# Designing a minibinder against beta-D-galactosidase

The binder covered a patch of beta strands and flanking loops on beta-D-galactosidase from Selenomonadaceae. The strands offered a mix of nonpolar and polar side chains, while the loops carried many charges.

Target sequence: MVLGKIKEVSSGFTKFPEAIRKALFFLAEHNFNEMKDGTYPIDGKNSYAILQRYTTRLPESGKPEAHRQYVDIQYMVRGQEELGWCPLNPELIEVAPYDIDKDIVFYERLVPGSSVVLDEGTFAVLYPADVHRPCGSLDGKLAPVTKVVVKIAVDYIK

Starting design, a helical minibinder of 88 residues: MESEAERALRRVLEVLESLTPEERERAFFDPDFAEDLAEGIIERYGEEFARAFIEAEERGLISDPDYDYYRDQISFFYSALKELLERR

Backbone model:
């Protein structure tokens, strides 16, 4: 997992593969507060942004998840949430088998569990080995957020 | 006993589950198609039902395990339903 601030990564973007760097520039260049929820292509189905608005929930009400075919960049436009995280490891217990059509697998819990706060302007790059639990409320306070999730096909990151 | 929010979510999930994989992909990438599906929900179940779903989503009252599975599609339906109800 790579954490960063969108405003502080100008020359730092040169450390990322081109597809991730292009996505981070896409995030930096748009005013998502003025945009409708939806899917915005960056490069067809290989790279696209999902703008969504929702209310955070108690962290324990969600299940940790991972993806195998896509890398996530989760970017907080407005508000804040807790992002639970652990590395993929053999101690994880699958709640359901990997769904190839949705590119998702769910786990019972994080092992070991860590968390970070995604606040306004923060992004997290999540690779297939990054198990994560998004949408978590902070201090039990359910609050509205505006978040962009960029999906980048793993095969496209070369 | 099932709450109104839980009933509203379940009917939205039933619509999503009735779609072919190609139709779910189209709803994901084609906002006009996603709006057509949301119109169908309002016509089938009524505006009061759609408002119950919107309120439940906004208050974080939805705890169905299938919610996380369809989170992105639910978000698009939420936004489309809000826009359509504002125009009515």
């Amino acid at each position: 997992m790579v954490l960063g601030k969108i405003k502080e990564v100008s020359s730092g973007f040169t450390k990322f593969p081109e597809a991730i760097r292009k996505a981070l520039f896409f995030l930096a260049e748009h005013n998502f507060n003025e945009m409708k929820d939806g899917t915005y292509p960056i490069d067809g189905k290989n790279s696209y942004a999902i703008l969504q608005r929702y209310t955070t929930r108690l962290p324990e009400s969600g299940k940790p998840e991972a993806h195998r075919q896509y890398v996530d960049i989760q970017y907080m436009v407005r508000g804040q949430e807790e992002l639970g995280w652990c590395p993929l490891n053999p101690e994880l217990i699958e709640v359901a088998p990997y769904d190839i059509d949705k590119d998702i697998v769910f786990y019972e819990r994080l092992v070991p569990g860590s968390s970070v706060v995604l606040d306004e302007g923060t992004f997290a790059v999540l690779y297939p080995a990054d198990v994560h639990r998004p949408c978590g409320s902070l201090d039990g306070k359910l609050a509205p957020v505006t978040k962009v999730v960029v999906k980048i096909a793993v095969d496209y990151i070369k | 006993m099932e709450s109104e929010a839980e009933r509203a979510l379940r009917r939205v999930l039933e619509v999503l589950e009735s779609l072919t994989p190609e139709e779910r992909e189209r709803a994901f990438f084609d906002p006009d198609f996603a709006e057509d599906l949301a119109e169908g929900i309002i016509e089938r179940y009524g505006e009061e039902f759609a408002r119950a779903f919107i309120e439940a989503e906004e208050r974080g009252l939805i705890s169905d395990p299938d919610y996380d599975y369809y989170r992105d599609q639910i978000s698009f339906f939420y936004s489309a339903l809000k826009e359509l109800l504002e125009r009515r």

All structures and binding outcomes here were predicted by a model rather than measured. Each round applied one or more swaps to the current lead, meaning the best binder so far.

## Round 1

E58D/Y67S changed Glu58, whose backbone hydrogen-bonded to target Thr55, and Tyr67, which lay against target Arg57. The model rated the variant less likely to bind and could not place it with confidence. Lost packing on Arg57 may have contributed, but neither swap was tested alone.

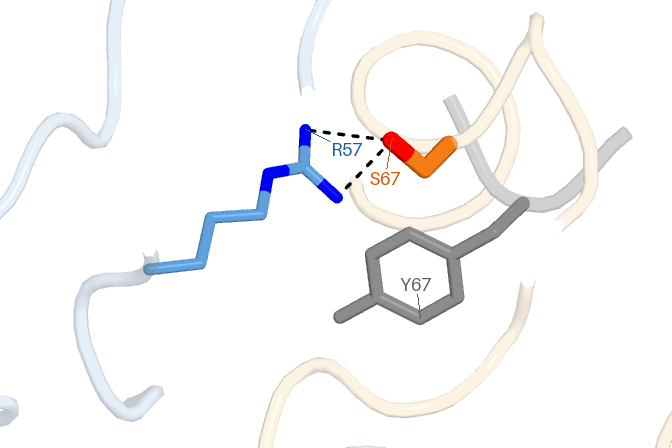
Y67S beside target Arg57, with the old side chain gray, the new one orange and target residues blue. Throughout, dashed lines are the polar contacts of just the one model drawn; the text goes by what most predictions agree on, which may be fewer bonds.

## Round 2

Before F28N/E57N/D72L/E83Y, Phe28 covered target Thr39, Tyr48 and Ile50, and Glu57 grazed target Tyr54 and Thr55. Asp72 contacted target Ile50 and Gln52, while Glu83 formed a salt bridge with target Lys36. Predicted binding became far less likely. No reliable pose emerged, perhaps because several contact points changed at once.

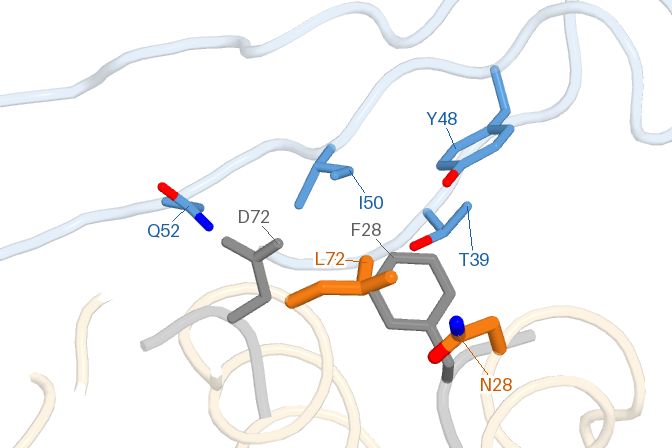
F28N/D72L with target Thr39, Tyr48, Ile50 and Gln52.

## Round 3

F29W enlarged a helix 2 ring that rested on target Thr39 and Tyr48. The variant was more likely to bind, by the model, and became the current lead. Trp29 kept both contacts and reached target Pro41 and Lys45. Its broader ring probably buried more surface, outweighing the lost packing of binder Tyr67 on target Arg57.

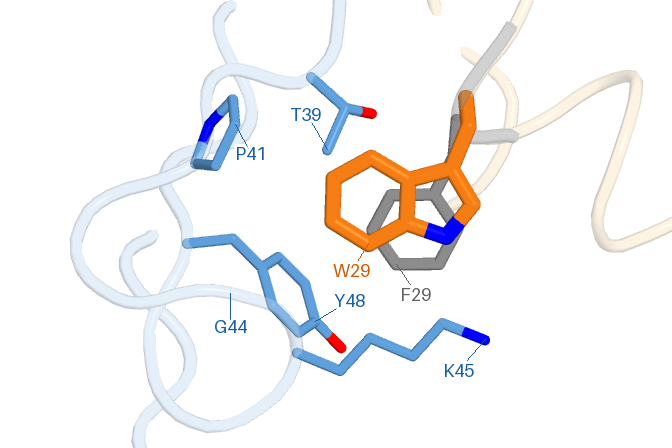
F29W with target Thr39, Pro41, Lys45 and Tyr48.

## Round 4

R71F replaced a helix 5 arginine that, in the current lead, brushed target Gln52 and Tyr54. The predicted chance of binding stayed about the same, and the swap was dropped. Phe71 settled against both residues, so ring packing may simply have compensated for the missing charge.

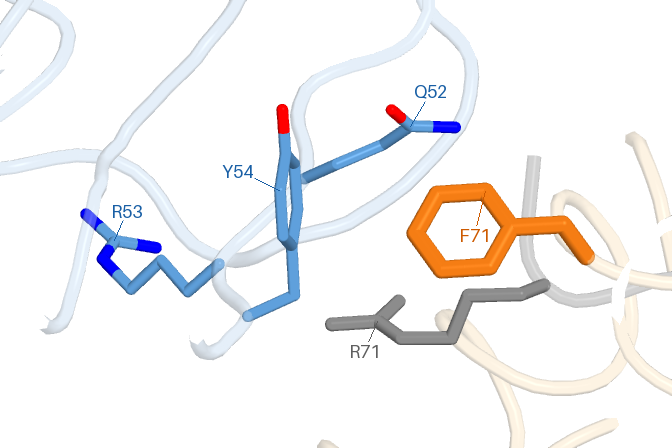
R71F with target Gln52, Arg53 and Tyr54.

## Round 5

S63A removed a loop hydroxyl that hydrogen-bonded to the backbone of target Ser61. The model found binding about as likely, leaving the current lead in place. Ala63 made no lasting contact. Either the bond mattered little or gains elsewhere offset it, including a salt bridge from binder Glu83 to target Lys36.

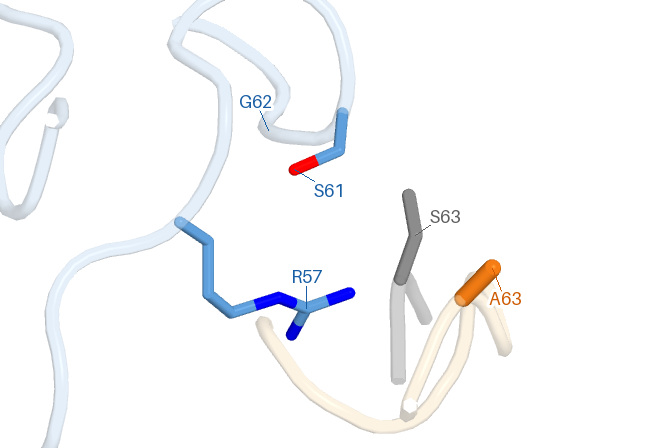
S63A with target Arg57, Ser61 and Gly62.

## Round 6

R59P/S75M changed Arg59, just touching target Leu142, and Ser75, which skimmed target Asp37, Gly38 and Ile50 through Gln52. By the model, the pair was less likely to bind. Met75 lay against target Gln52 and Tyr54, but binder Phe76 lost target Asp37. Proline may have strained helix 4, or methionine crowded the interface.

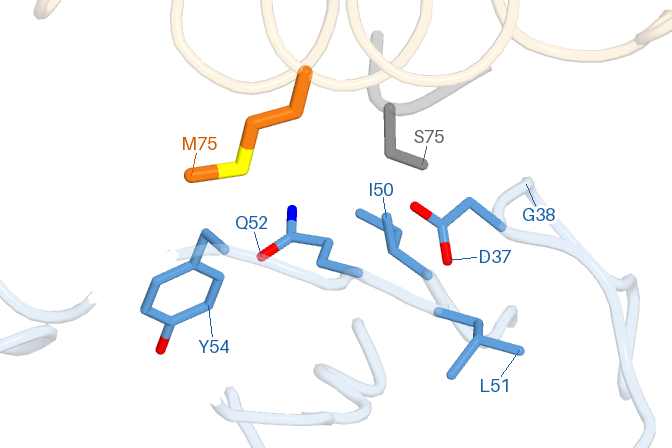
S75M with target Asp37, Ile50, Gln52 and Tyr54.

## Round 7

I62R replaced a loop isoleucine in faint contact with target Arg57. Binding became more likely in the model, and the swap was kept. Arg62 hydrogen-bonded to the backbone of target Thr55. That polar reach apparently outweighed having its positive charge close to target Arg57.

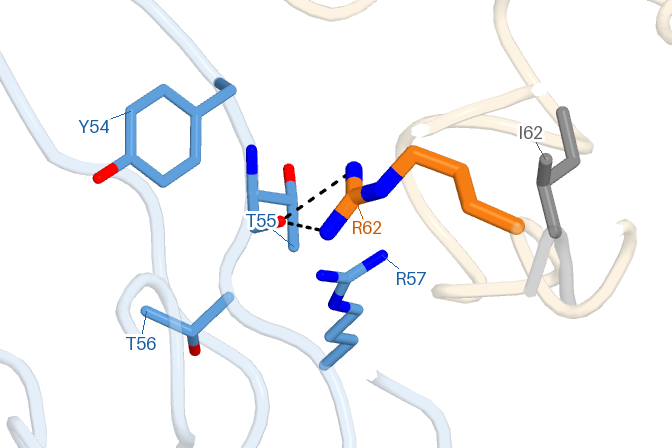
I62R with target Tyr54 through Arg57.

## Round 8

P65L/D72E altered helix 5, where Pro65 had no stable contact and Asp72 touched target Ile50 and hydrogen-bonded to target Gln52. The model judged this variant more likely to bind, and both swaps were carried forward. Leu65 packed against target Lys63 and Phe106, while Glu72 kept the Ile50 contact without the hydrogen bond. Binder Ser75 also engaged target Asp37 and Gln52. Added nonpolar packing plausibly helped, though the credit could not be divided.

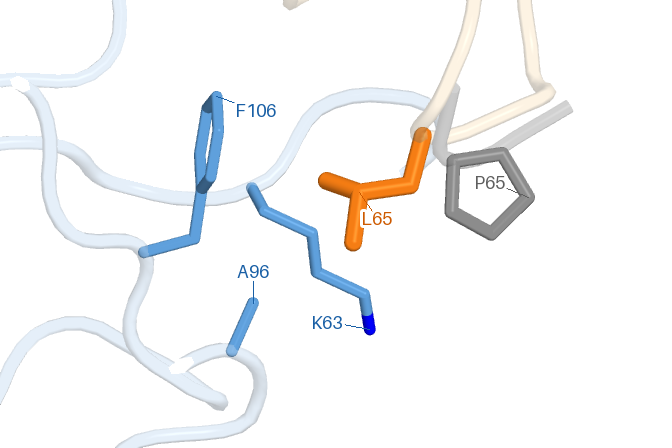
P65L with target Lys63, Ala96 and Phe106.

## Round 9

Y45L changed a helix 3 tyrosine with no persistent target contact. The result was far less likely to bind, according to the model. Leu45 also stayed off the target, but the pose shifted: binder Asp68 and Tyr69 lost target Phe106, and binder Arg71 lost its salt bridge to target Glu65. Altered packing within the binder may have been responsible.

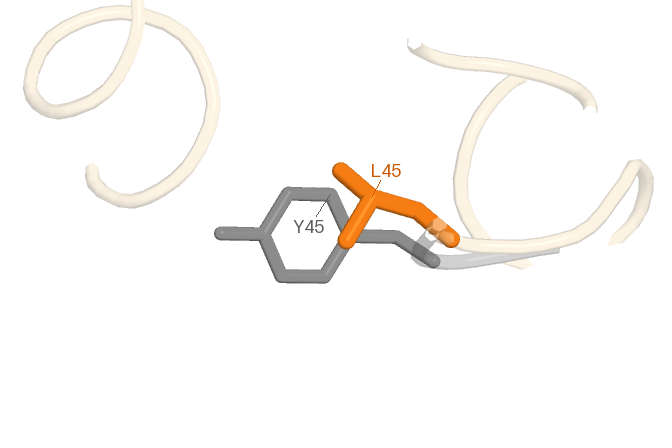
Y45L, with no target residue close enough to draw.

## Round 10

L81F replaced a helix 5 leucine that did not engage the target. The model considered binding less likely. Phe81 made no regular contact either, so the interface did not explain the result.

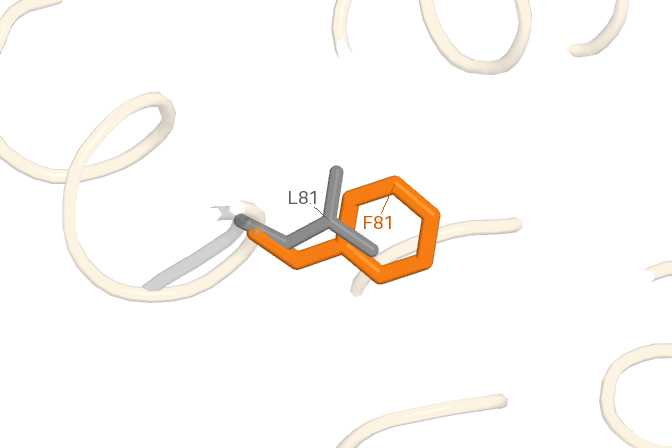
L81F, with no target residue nearby.

## Round 11

E57I/Y67Q changed two light contacts, Glu57 with target Tyr54 and Thr55, and Tyr67 with target Arg57. The predicted likelihood of binding fell sharply. Neither new residue held a contact, and the binder moved, bringing its Asp68 near target Glu65 and its Tyr69 off target Ile104. One or both original residues may have helped set the pose.

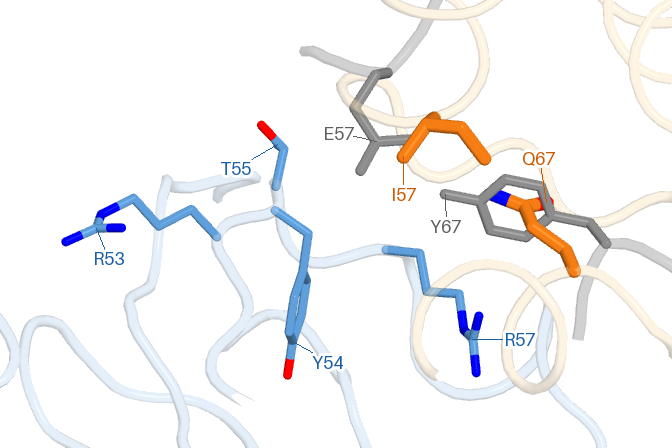
E57I/Y67Q with target Arg53, Tyr54, Thr55 and Arg57.

## Round 12

G60W/Y69W replaced Gly60, which grazed target Thr55 through Arg57 and Leu142, and Tyr69, which sat against target Lys102, Ile104 and Phe106. The model made this variant far less likely to bind and found no convincing placement. Either tryptophan could have been too bulky, and losing glycine may have restricted the loop.

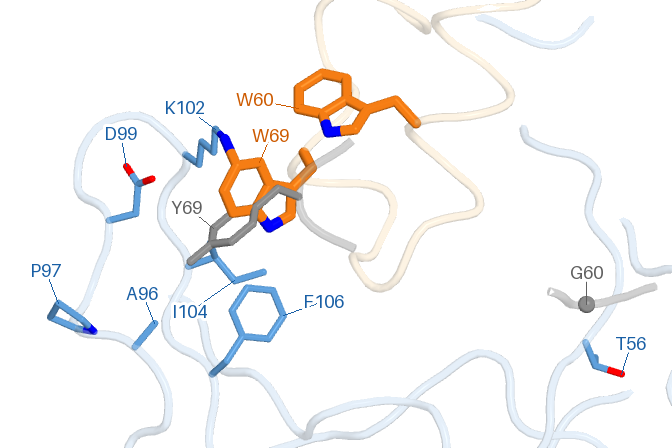
G60W/Y69W with target Thr56, Asp99, Lys102, Ile104 and Phe106.

## Round 13

A34F/Y45L/S63P/L81F changed four residues without stable target contacts. The combination was more likely to bind, by the model, and became the current lead. The new residues also stayed off the target. However, binder Glu57 gained packing on target Tyr54, and binder Leu61 and Arg62 gained hydrogen bonds to target Arg57 and Ser61 respectively, while binder Ser75 lost hydrogen bonds.

Y45L and L81F had each been unfavorable alone, so their effects probably depended on context. Internal repacking or a stiffer loop might have repositioned the contact residues.

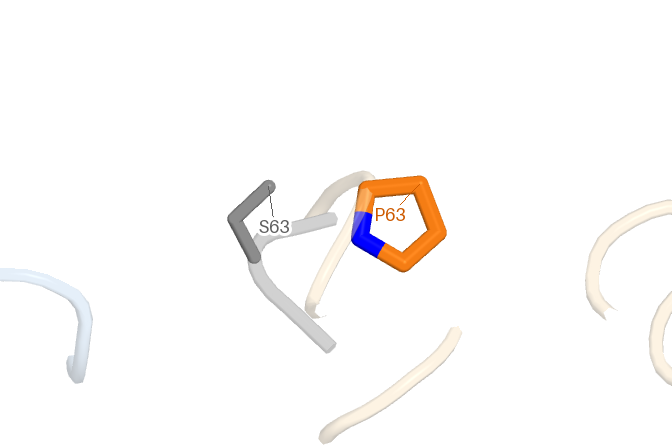
S63P, with the old binder laid onto the new pose and no target residue nearby.

## Round 14

In V15I/R62I/L65P/F76N, only Val15 had lacked a target contact. Arg62 had engaged target Ser61 and Gly62, Leu65 target Lys63 and Phe106, and Phe76 target Asp37, Gly38 and Ile50. Modelled binding was far less likely. Ile62 leaned on target Arg57, Pro65 lost contact and Asn76 only skimmed the surface. Reversing two retained swaps and removing a ring could each have contributed.

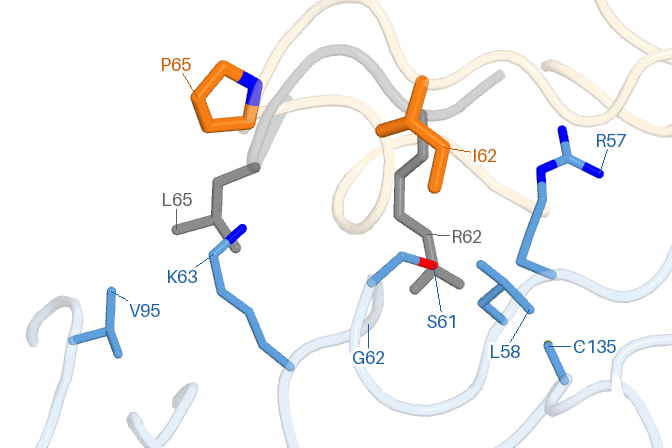
R62I/L65P with target Arg57, Ser61, Gly62 and Lys63.

## Round 15

D68L/S79R replaced Asp68, resting on target Phe106, and Ser79, hydrogen-bonded to target Asp37. The model rated the pair much less likely to bind. Leu68 added packing on target Lys63, but Arg79 touched Asp37 without a hydrogen bond, and binder Glu57 lost target Tyr54 and Thr55. Those losses probably outweighed the extra packing.

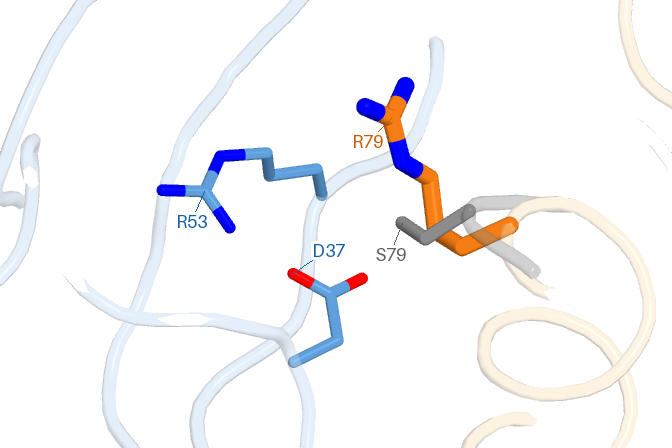
S79R with target Asp37 and Arg53.

## Round 16

F28S removed the ring covering target Thr39, Tyr48 and Ile50. Binding was predicted to be less likely. Ser28 preserved the backbone hydrogen bond to target Thr39 but none of the packing, suggesting that the ring itself mattered on this largely nonpolar patch.

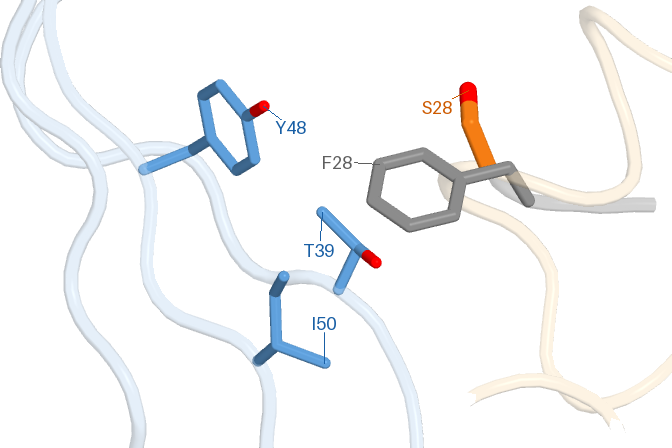
F28S with target Thr39, Tyr48 and Ile50.

## Round 17

A56Y/G60Y/L61W/S75W introduced four aromatic residues. Ala56 and Gly60 had brushed target Arg57, the Leu61 backbone had hydrogen-bonded to it, and Ser75 had touched target Gln52. The variant came out less likely to bind in the model. Neither tyrosine held a contact, Trp61 traded the hydrogen bond for packing, and Trp75 extended to target Tyr54 and Cys135. The added bulk may have displaced binder Glu57, which lost target Tyr54 and Thr55.

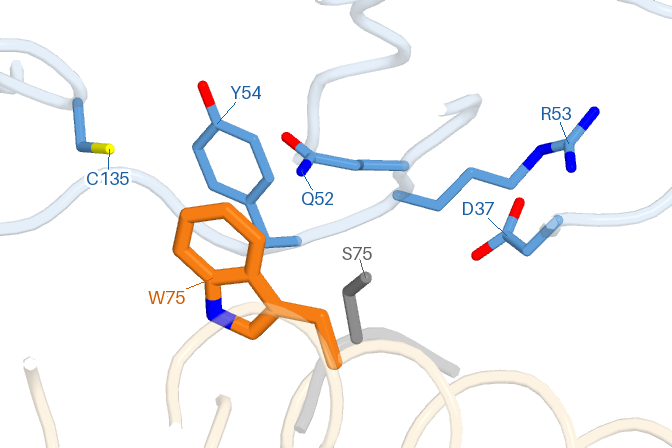
S75W with target Asp37, Gln52, Tyr54 and Cys135.

## Round 18

Y69F/F76N changed Tyr69, on target Lys102, Ile104 and Phe106, and Phe76, on target Asp37, Gly38 and Ile50. By the model, binding was far less likely. Phe69 kept its partners and added target Asp99, whereas Asn76 made only glancing contact. Losing the Phe76 ring seemed the likelier cause, consistent with round 14, but F76N was never isolated.

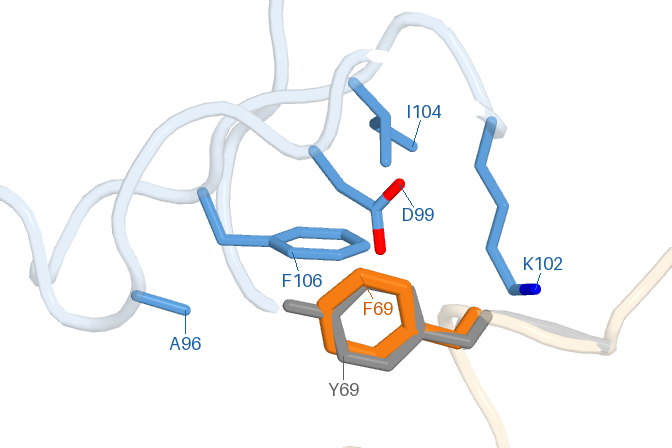
Y69F with target Asp99, Lys102, Ile104 and Phe106.

## Final design

The best design came from round 13 and carried F29W/A34F/Y45L/I62R/S63P/P65L/D72E/L81F. The model placed it confidently and rated it far more likely to bind than the start.

Final sequence: MESEAERALRRVLEVLESLTPEERERAFWDPDFFEDLAEGIIERLGEEFARAFIEAEERGLRPDLDYDYYREQISFFYSAFKELLERR

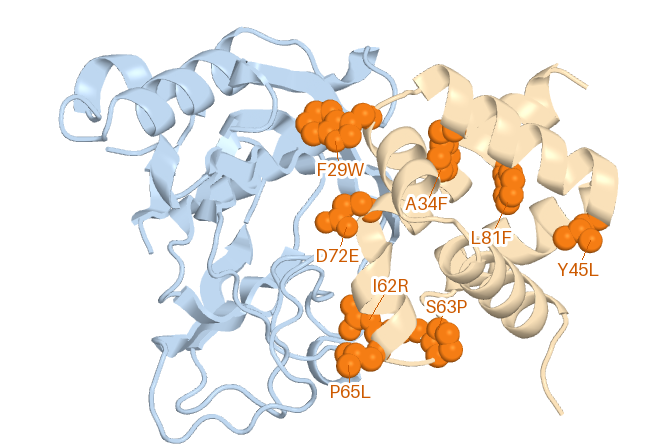
The final complex, with the target pale blue, the binder pale orange and side chains that differ from the start as orange spheres.

## What this target wants from a binder

The predictions favored aromatic side chains at three sites: binder Phe28 and Trp29 over target Thr39 and Tyr48, binder Phe76 beside target Gly38 and Ile50, and binder Tyr69 against target Lys102, Ile104 and Phe106. Nonpolar Leu65 on the binder extended that last patch. Single swaps gave the clearest support at positions 28 and 29.

Around these sites, the favored design used polar partners. Binder Glu57, Arg62 and the Leu61 backbone hydrogen-bonded along the target stretch from Thr55 to Ser61, and the binder's small Ser79 bonded to target Asp37. Binder Glu25, Glu57, Arg71 and Glu83 formed salt bridges with target Lys45, Arg57, Glu65 and Lys36 respectively.

The predictions disfavored variants that stripped the rings from binder positions 28, 67 or 76, replaced Glu57, or added bulk at 60, 75 or 79, although most of that evidence came from combined swaps. Extra contacts alone did not ensure a better prediction, and positions away from the interface, such as 45 and 81, were best judged together with the rest of the binder.